# A minibinder interface with a bacterial FeoA-like domain

## The starting complex

The starting design is a 67-residue minibinder that lays its third strand alongside a strand of its target, a bacterial ferrous iron transporter FeoA-like domain-containing protein. All structures and all effects of sequence changes described here are computed, not measured.

Target sequence: MHNREDIIPLAELRAGQKARVIYTSVYGRGLLQHLADMGISEGSEIEVIAPGRPGPFLIEIKNTSLAIGQGIANKIMVDQKV

Starting binder sequence: MKVSVDIKKYEDDDGYYYVARIKIKLNGKNYVLEFIEDGSIRIITEEEIRFAVEAYVKYIEKIRLRR

Co-folded model of the target and the binder:
Amino acid sequence: MHNREDIIPLAELRAGQKARVIYTSVYGRGLLQHLADMGISEGSEIEVIAPGRPGPFLIEIKNTSLAIGQGIANKIMVDQKV
Amino acid sequence: MKVSVDIKKYEDDDGYYYVARIKIKLNGKNYVLEFIEDGSIRIITEEEIRFAVEAYVKYIEKIRLRR
């Protein structure tokens, strides 16, 4: 079920917020596959542990913590309503 | 606490991306944090690694205290 105006970049989330990945605008197939292997793909639920300010975004997904650069965080689009 | 970092560069369709594998030995336990960045935007810096480690250690210790 697509939400209209509640789809925002992961980079806009704050610590403790949870969201579901709707799509990504990441162009490289290798990068996209590596993200998927780490658990980041359409439909994945994520929680922000620490937003990057400065530094990378620290997130949790399916019992795995990982750090993603701000450039990638700006390209992962999420829906917070779930 | 001991921290070691291994950074790999990967070729991609239109550039590079980087993955830093950060191994942290804390209180007799070993943790691995992966830090991934789009190389067309920036490289991974030591300062960013330091911030990632500090945030992750704080998170790990917070989880342990919640037990």

Backbone hydrogen bonds join binder E34 and I36 to target A67, and I36 also to target G69. Binder L33 rests on target L58, S65 and L66, while the I36 side chain lies among target L31, H34, L35, I68 and I72. Binder D38 forms a salt bridge with target K75. On one flank, the binder's first two strands meet the target from G28 to H34; on the other, its helix covers the target loop from P54 to P56 and reaches I49 and E60.

Each mutant is built on and compared with the template, the best design up to that point. Replacements always refer to the binder.

## The target's H34 helix and the paired strands

For the D12S+Y17W mutant, the predicted strength of binding grows, and it becomes the template. Like the tyrosine, binder W17 lies against target G30, L31 and H34 and hydrogen-bonds to H34, although the bond to the G30 backbone disappears. Binder S12 gives up the aspartate's bonds to the target backbone, while binder Y10 gains contact with target H34 and binder D14 with target G28. The larger ring may cover the helix better, but neither replacement is tested alone.

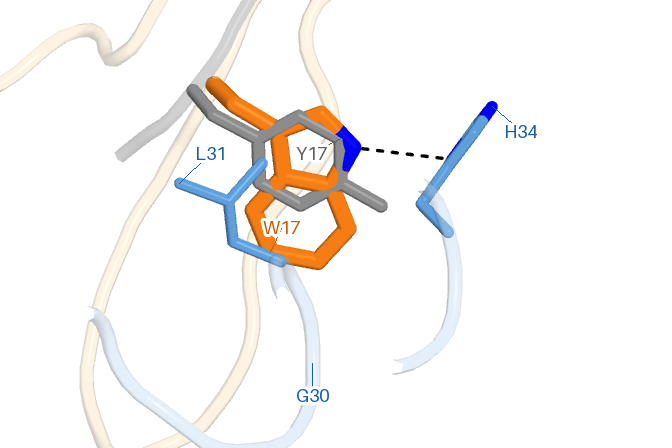
Y17W beside target G30, L31 and H34, with the old side chain in gray, the new one in orange and target residues in blue. Throughout, dashed lines are the polar contacts of just the one model drawn; a bond that most other predictions lack is treated as absent in the text.

Against this template, S12H+W17Y+F51Y is predicted to be weaker. Binder H12 settles on target G30, Y17 recovers its bond to the G30 backbone, and the new hydroxyl group of binder Y51 accompanies a bond to the backbone of target P51. These added contacts do not account for the decline.

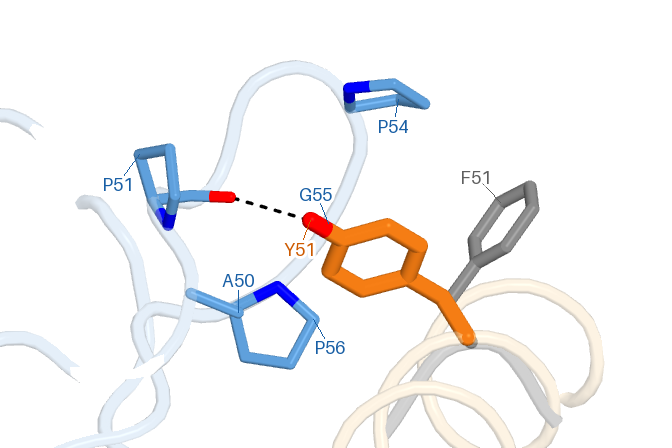
F51Y with target A50, P51, P54, G55 and P56.

The binder bearing W17F+L33H+F51Y is expected to stick to the target far worse than the template. Binder F17 has no polar group with which to bond to target H34. Binder H33 hydrogen-bonds to target S65 but leaves L58, L66 and A67, and binder I36 loses target L31 and L35. A polar ring probably makes a poor substitute for leucine on this largely nonpolar patch, though the other replacements may contribute.

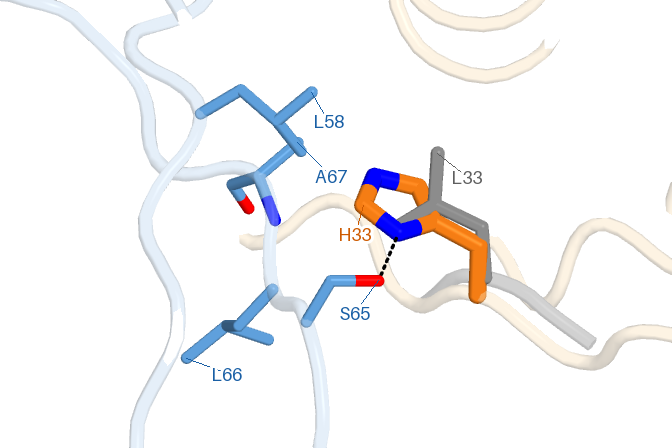
L33H with target L58, S65, L66 and A67.

Under W17A+F35L+I36H, the modelled interface becomes much weaker. Binder A17 reaches only target H34, whereas L35 keeps the phenylalanine's partners. Binder H36 preserves the strand pairing and bonds to target H34, but withdraws from L31, L35, I68 and I72. Backbone pairing apparently cannot make up for so much lost hydrophobic packing.

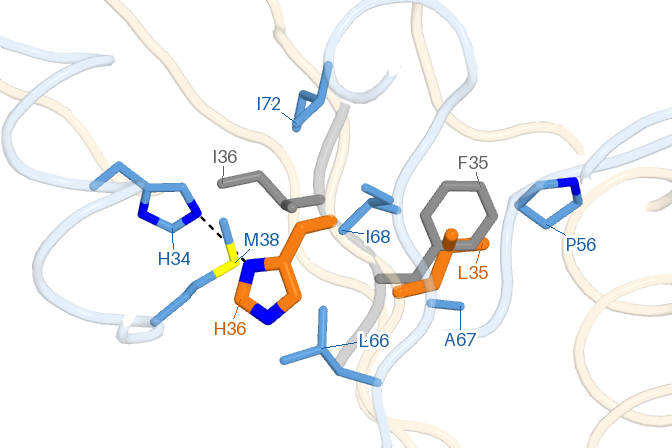
I36H and F35L with target H34, M38, P56, L66, A67, I68 and I72.

D14G+W17Y is likely to be neutral for binding relative to the template, which is retained. Binder G14 loses the aspartate's contacts with target G28 and R29, but binder S12 now bonds to the backbone of target G30 and L31. Binder Y17 keeps both the packing and the bond to target H34, suggesting that tyrosine can do tryptophan's job here.

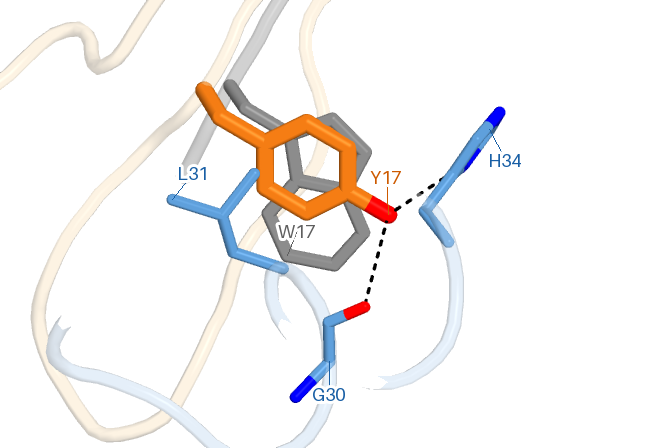
W17Y with target G30, L31 and H34.

## The binder's loops and helix

For D14G+Y18E+V-for-I at position 41, written D14G+Y18E+I41V, predicted binding strengthens, and this mutant becomes the template, carrying S12 and W17 with it. Binder G14 only grazes target Y27 and G28, position 18 has no lasting target contact before or after, and V41 meets target G71 as the isoleucine does. The contacts leave the gain unexplained. Glycine might ease the binder's turn, but the preceding mutant also contains it and shows no gain.

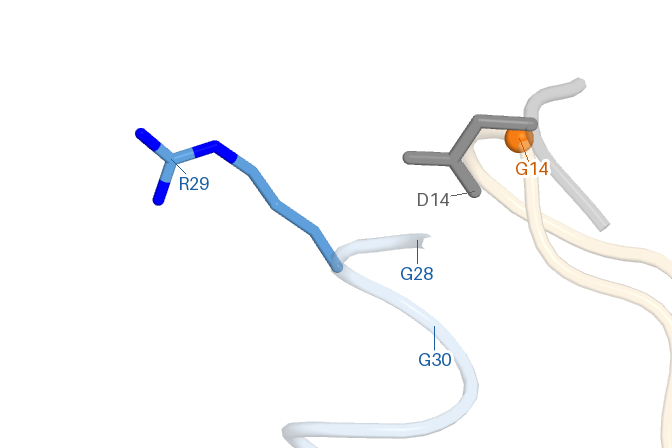
D14G with target G28, R29 and G30.

Compared with the new template, E34K+E48S+A52N is predicted to be far weaker. Binder K34 keeps the strand pairing and its contact with target M38, N52 stays on target P56, and S48 loses only a marginal contact. Further away, binder E37 loses its bonds to the backbone of target Q70 and G71, and binder V41 leaves G71. The charge reversal or the bulkier residue against the proline may shift the binder, but their effects cannot be separated.

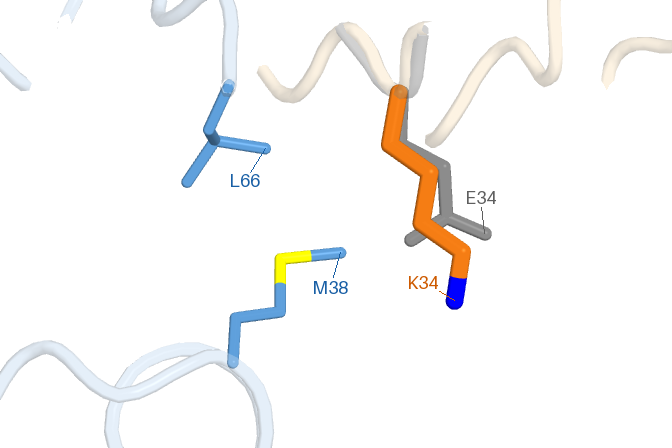
E34K with target M38 and L66.

The binder bearing Y16A+R42Q+E48D is expected to hold the target about as well as the template, and is not kept. Binder position 16 has no stable contact in either form. Binder Q42 brushes target Q70 and G71, and D48 brushes target G55 and P56, just as their predecessors do. Their peripheral placement probably explains the tolerance.

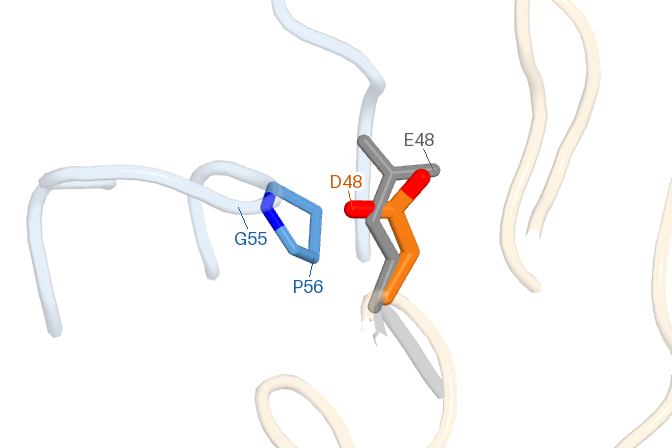
E48D with target G55 and P56.

Under G15N+Y59R, the modelled interface is neither stronger nor weaker, so the template stands. Binder N15 bonds to the backbone of target Y27 and touches L31. Binder R59 remains on target I49 and turns the hydrogen bond with E60 into a salt bridge. Losses may offset these additions, since binder L33, I36 and D38 part from target L58, I72 and L31, respectively.

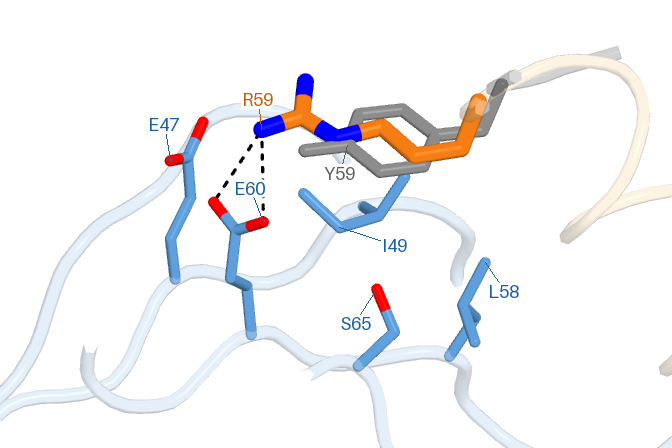
Y59R with target E47, I49, L58, E60 and S65.

## Along the binder's third strand

L33F+D38S+Y59K is likely to be detrimental to binding. Of the leucine's partners, binder F33 retains only target A67. Binder S38, short and uncharged, loses target L31 and the salt bridge to K75, while K59 bonds to target S65 in place of E60. Both ends of the binder strand thus lose contacts, and either could account for the result.

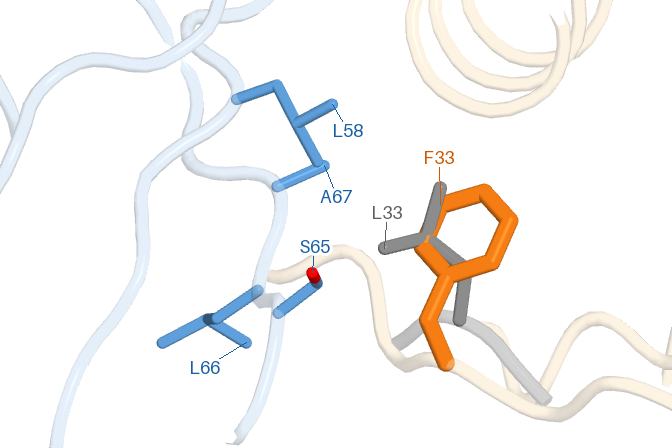
L33F with target L58, S65, L66 and A67.

For the S12N+L33Y+E37D mutant, the computed strength of binding falls. Binder N12, like serine, scarcely reaches target G30. Binder Y33 keeps target L58, L66 and A67 but loses S65. The shorter binder D37 bonds to the backbone of target G71 and I72 instead of Q70 and G71, and binder D38 leaves target L31. Much of the packing survives, so a subtler change in fit may be responsible.

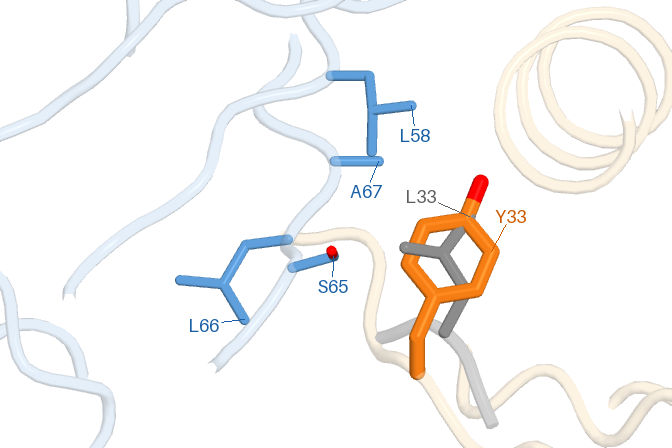
L33Y with target L58, S65, L66 and A67.

Set against the template, L33F+R42W+F51Y is far weaker in the prediction. Binder F33 again touches only target A67, W42 finds no stable partner, and Y51 stays on target P54 and G55. Across the interface, binder Y10 loses its contact with target H34, and binder W17 its hydrogen bond to that residue. A rigid ring at position 33 may displace the binder enough to disturb distant contacts.

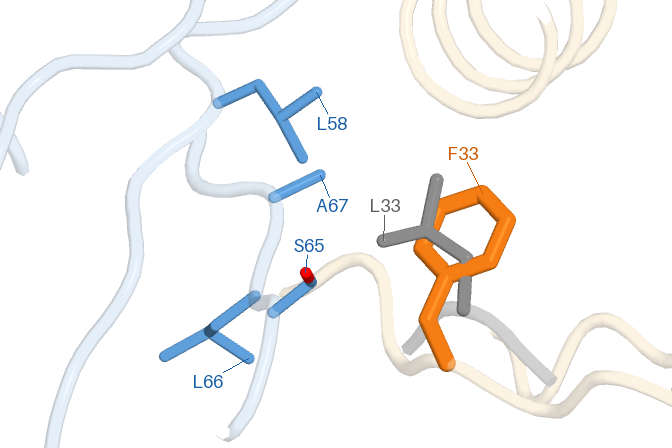
L33F with target L58, S65, L66 and A67.

The binder bearing L33F+E37K+A55G is predicted to adhere much less well than the template. Binder F33 shows the same reduced contact, and K37 loses the bonds to the backbone of target Q70 and G71. Those residues begin a helix, where free amide groups generally suit a carboxylate better than a lysine. Glycine at binder position 55 may also loosen the binder's own helix, and binder Y56 separates from target L58.

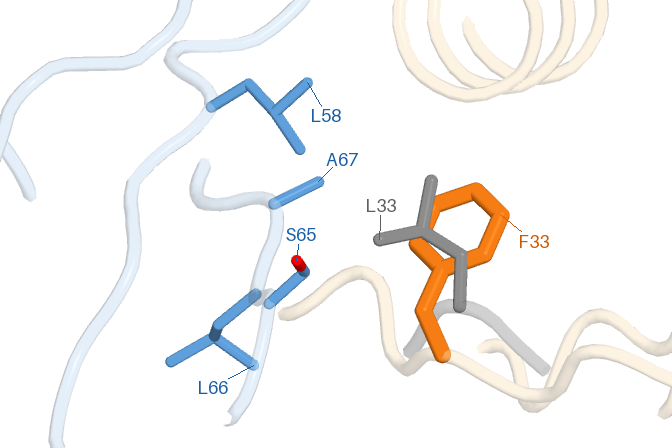
L33F with target L58, S65, L66 and A67.

## The flanks of the interface

Under D38V+Y59V, the modelled interface weakens. Binder V38 lies against target G71 and I72, but loses L31 and cannot form the salt bridge with K75. Binder V59 keeps target I49 without bonding to E60. As with D38S, removal of the charge at binder position 38 is a plausible cause, although position 59 changes in both mutants.

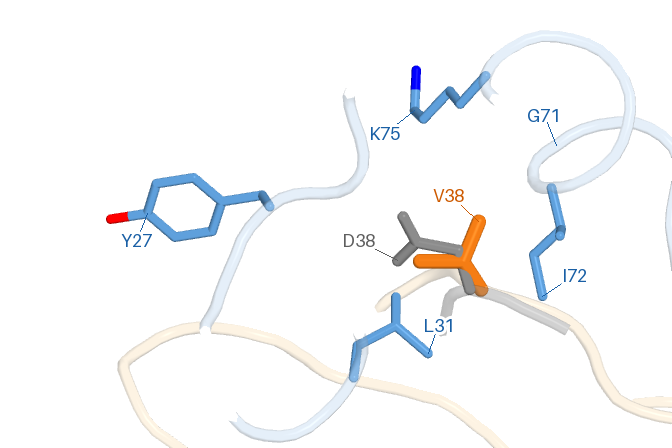
D38V with target Y27, L31, G71, I72 and K75.

W17V+V41Q is likely to be strongly detrimental to binding. Binder V17 still touches target L31 and H34, but loses G30 and the hydrogen bond to H34. Binder Q41 leaves target G71, and the bonds from binder E37 to the backbone of target Q70 and G71 disappear. Valine appears too small and nonpolar to stand in for the ring, though the loop replacement may share responsibility.

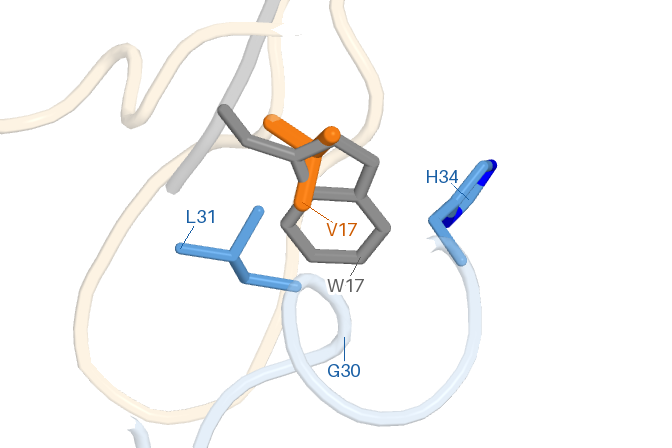
W17V with target G30, L31 and H34.

For W17Y+R42N+Y59R, the predicted strength of binding holds steady, and the template is unchanged. Binder Y17 covers the same target residues as tryptophan and bonds to H34 and the G30 backbone, while binder S12 also bonds to the target backbone. Binder N42 loses only a glancing contact, and R59 again pairs with target E60. This result supports the view that either polar aromatic residue serves at position 17.

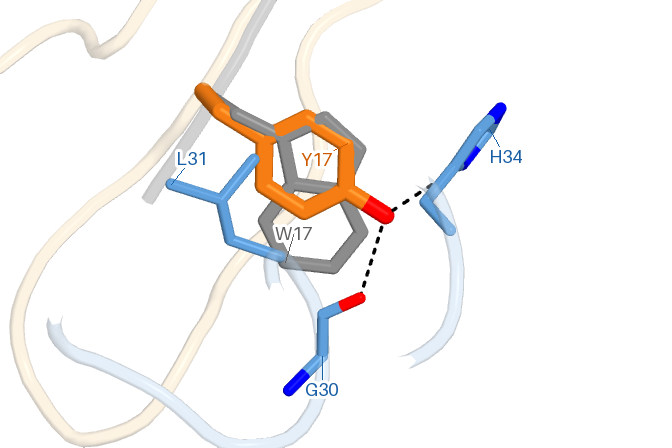
W17Y with target G30, L31 and H34.

Y10H+E34D is computed to be equivalent to the template and is not adopted. Binder H10 makes only slight contact with target H34, suggesting that the tyrosine's packing is dispensable. Binder D34 preserves the negative charge, the contact with target M38 and the backbone pairing with A67, which plausibly explains why the shorter side chain is tolerated.

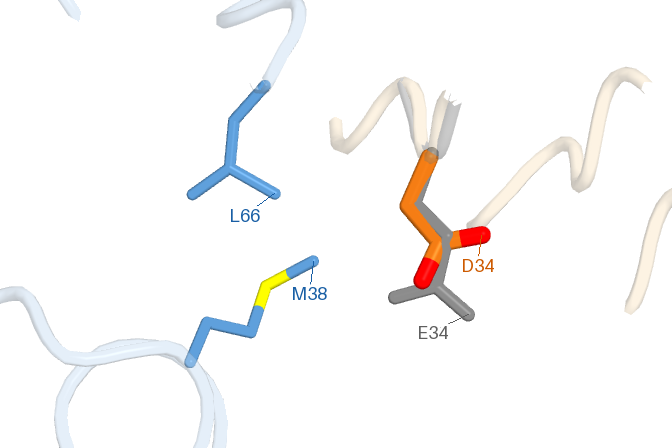
E34D with target M38 and L66.

The binder bearing F51W+Y59N is expected to bind about as well as the template, which again stays. Binder W51 covers target P54 and G55 as phenylalanine does. Binder N59 keeps target I49 but loses the bond to E60, while binder R66 forms salt bridges with target E47 and E60. The original bond therefore seems replaceable.

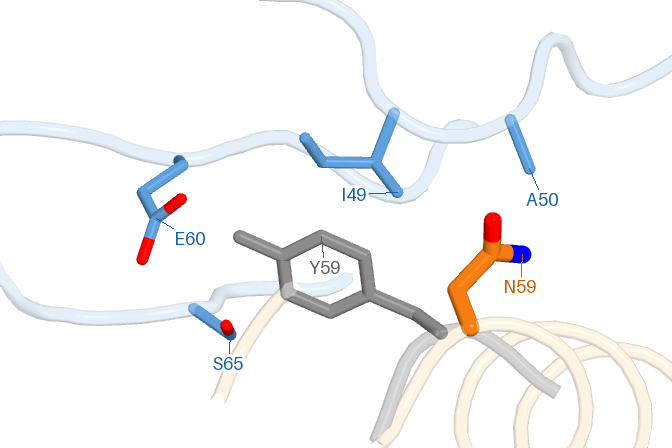
Y59N with target I49, A50, E60 and S65.

## The complete interface

The best design is D12S+D14G+Y17W+Y18E+I41V. It is predicted to bind better than the starting design, and its interface is modelled with confidence.

Final binder sequence: MKVSVDIKKYESDGGYWEVARIKIKLNGKNYVLEFIEDGSVRIITEEEIRFAVEAYVKYIEKIRLRR

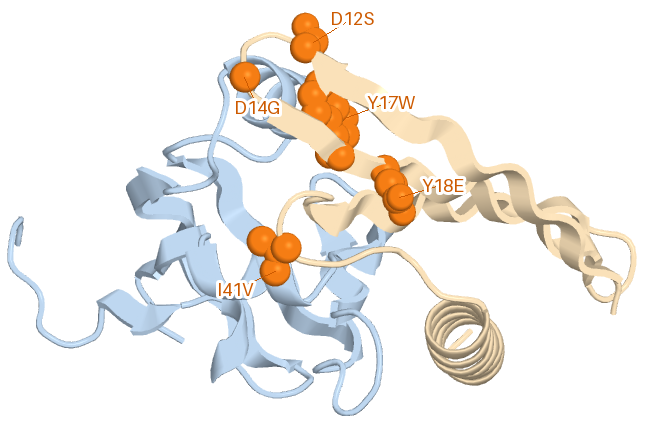
The final complex, with the target in pale blue, the binder in pale orange and side chains that differ from the start as orange spheres.

Because every mutant combines replacements, preferences at single positions remain inferences. The predictions favor a binder strand paired with target A67 and G69, with aliphatic side chains at its center: leucine at binder position 33, against target L58, S65 and L66, and isoleucine at 36, against target L31, L35 and I72. Binder position 17 suits an aromatic ring that can hydrogen-bond to target H34, either tryptophan or tyrosine.

They also favor acidic residues along the binder strand: glutamate or aspartate at 34, glutamate at 37 for the target backbone at Q70 and G71, and aspartate at 38 for target K75. On the flanks, valine or isoleucine at binder position 41 meets target G71, and phenylalanine or tryptophan at 51 covers target P54 and G55. Binder positions 10, 16, 42, 48 and 59 accept some variation.

The changes to avoid, each seen only in mutants predicted to be weaker, are rings at binder position 33, histidine at 36, small or wholly nonpolar residues at 17, lysine at 34 or 37, loss of the charge at 38, and tyrosine at 51. Extra polar contacts at the rim bring no predicted gain in these mutants, so preserving the packing and acidic groups of the central strand takes priority.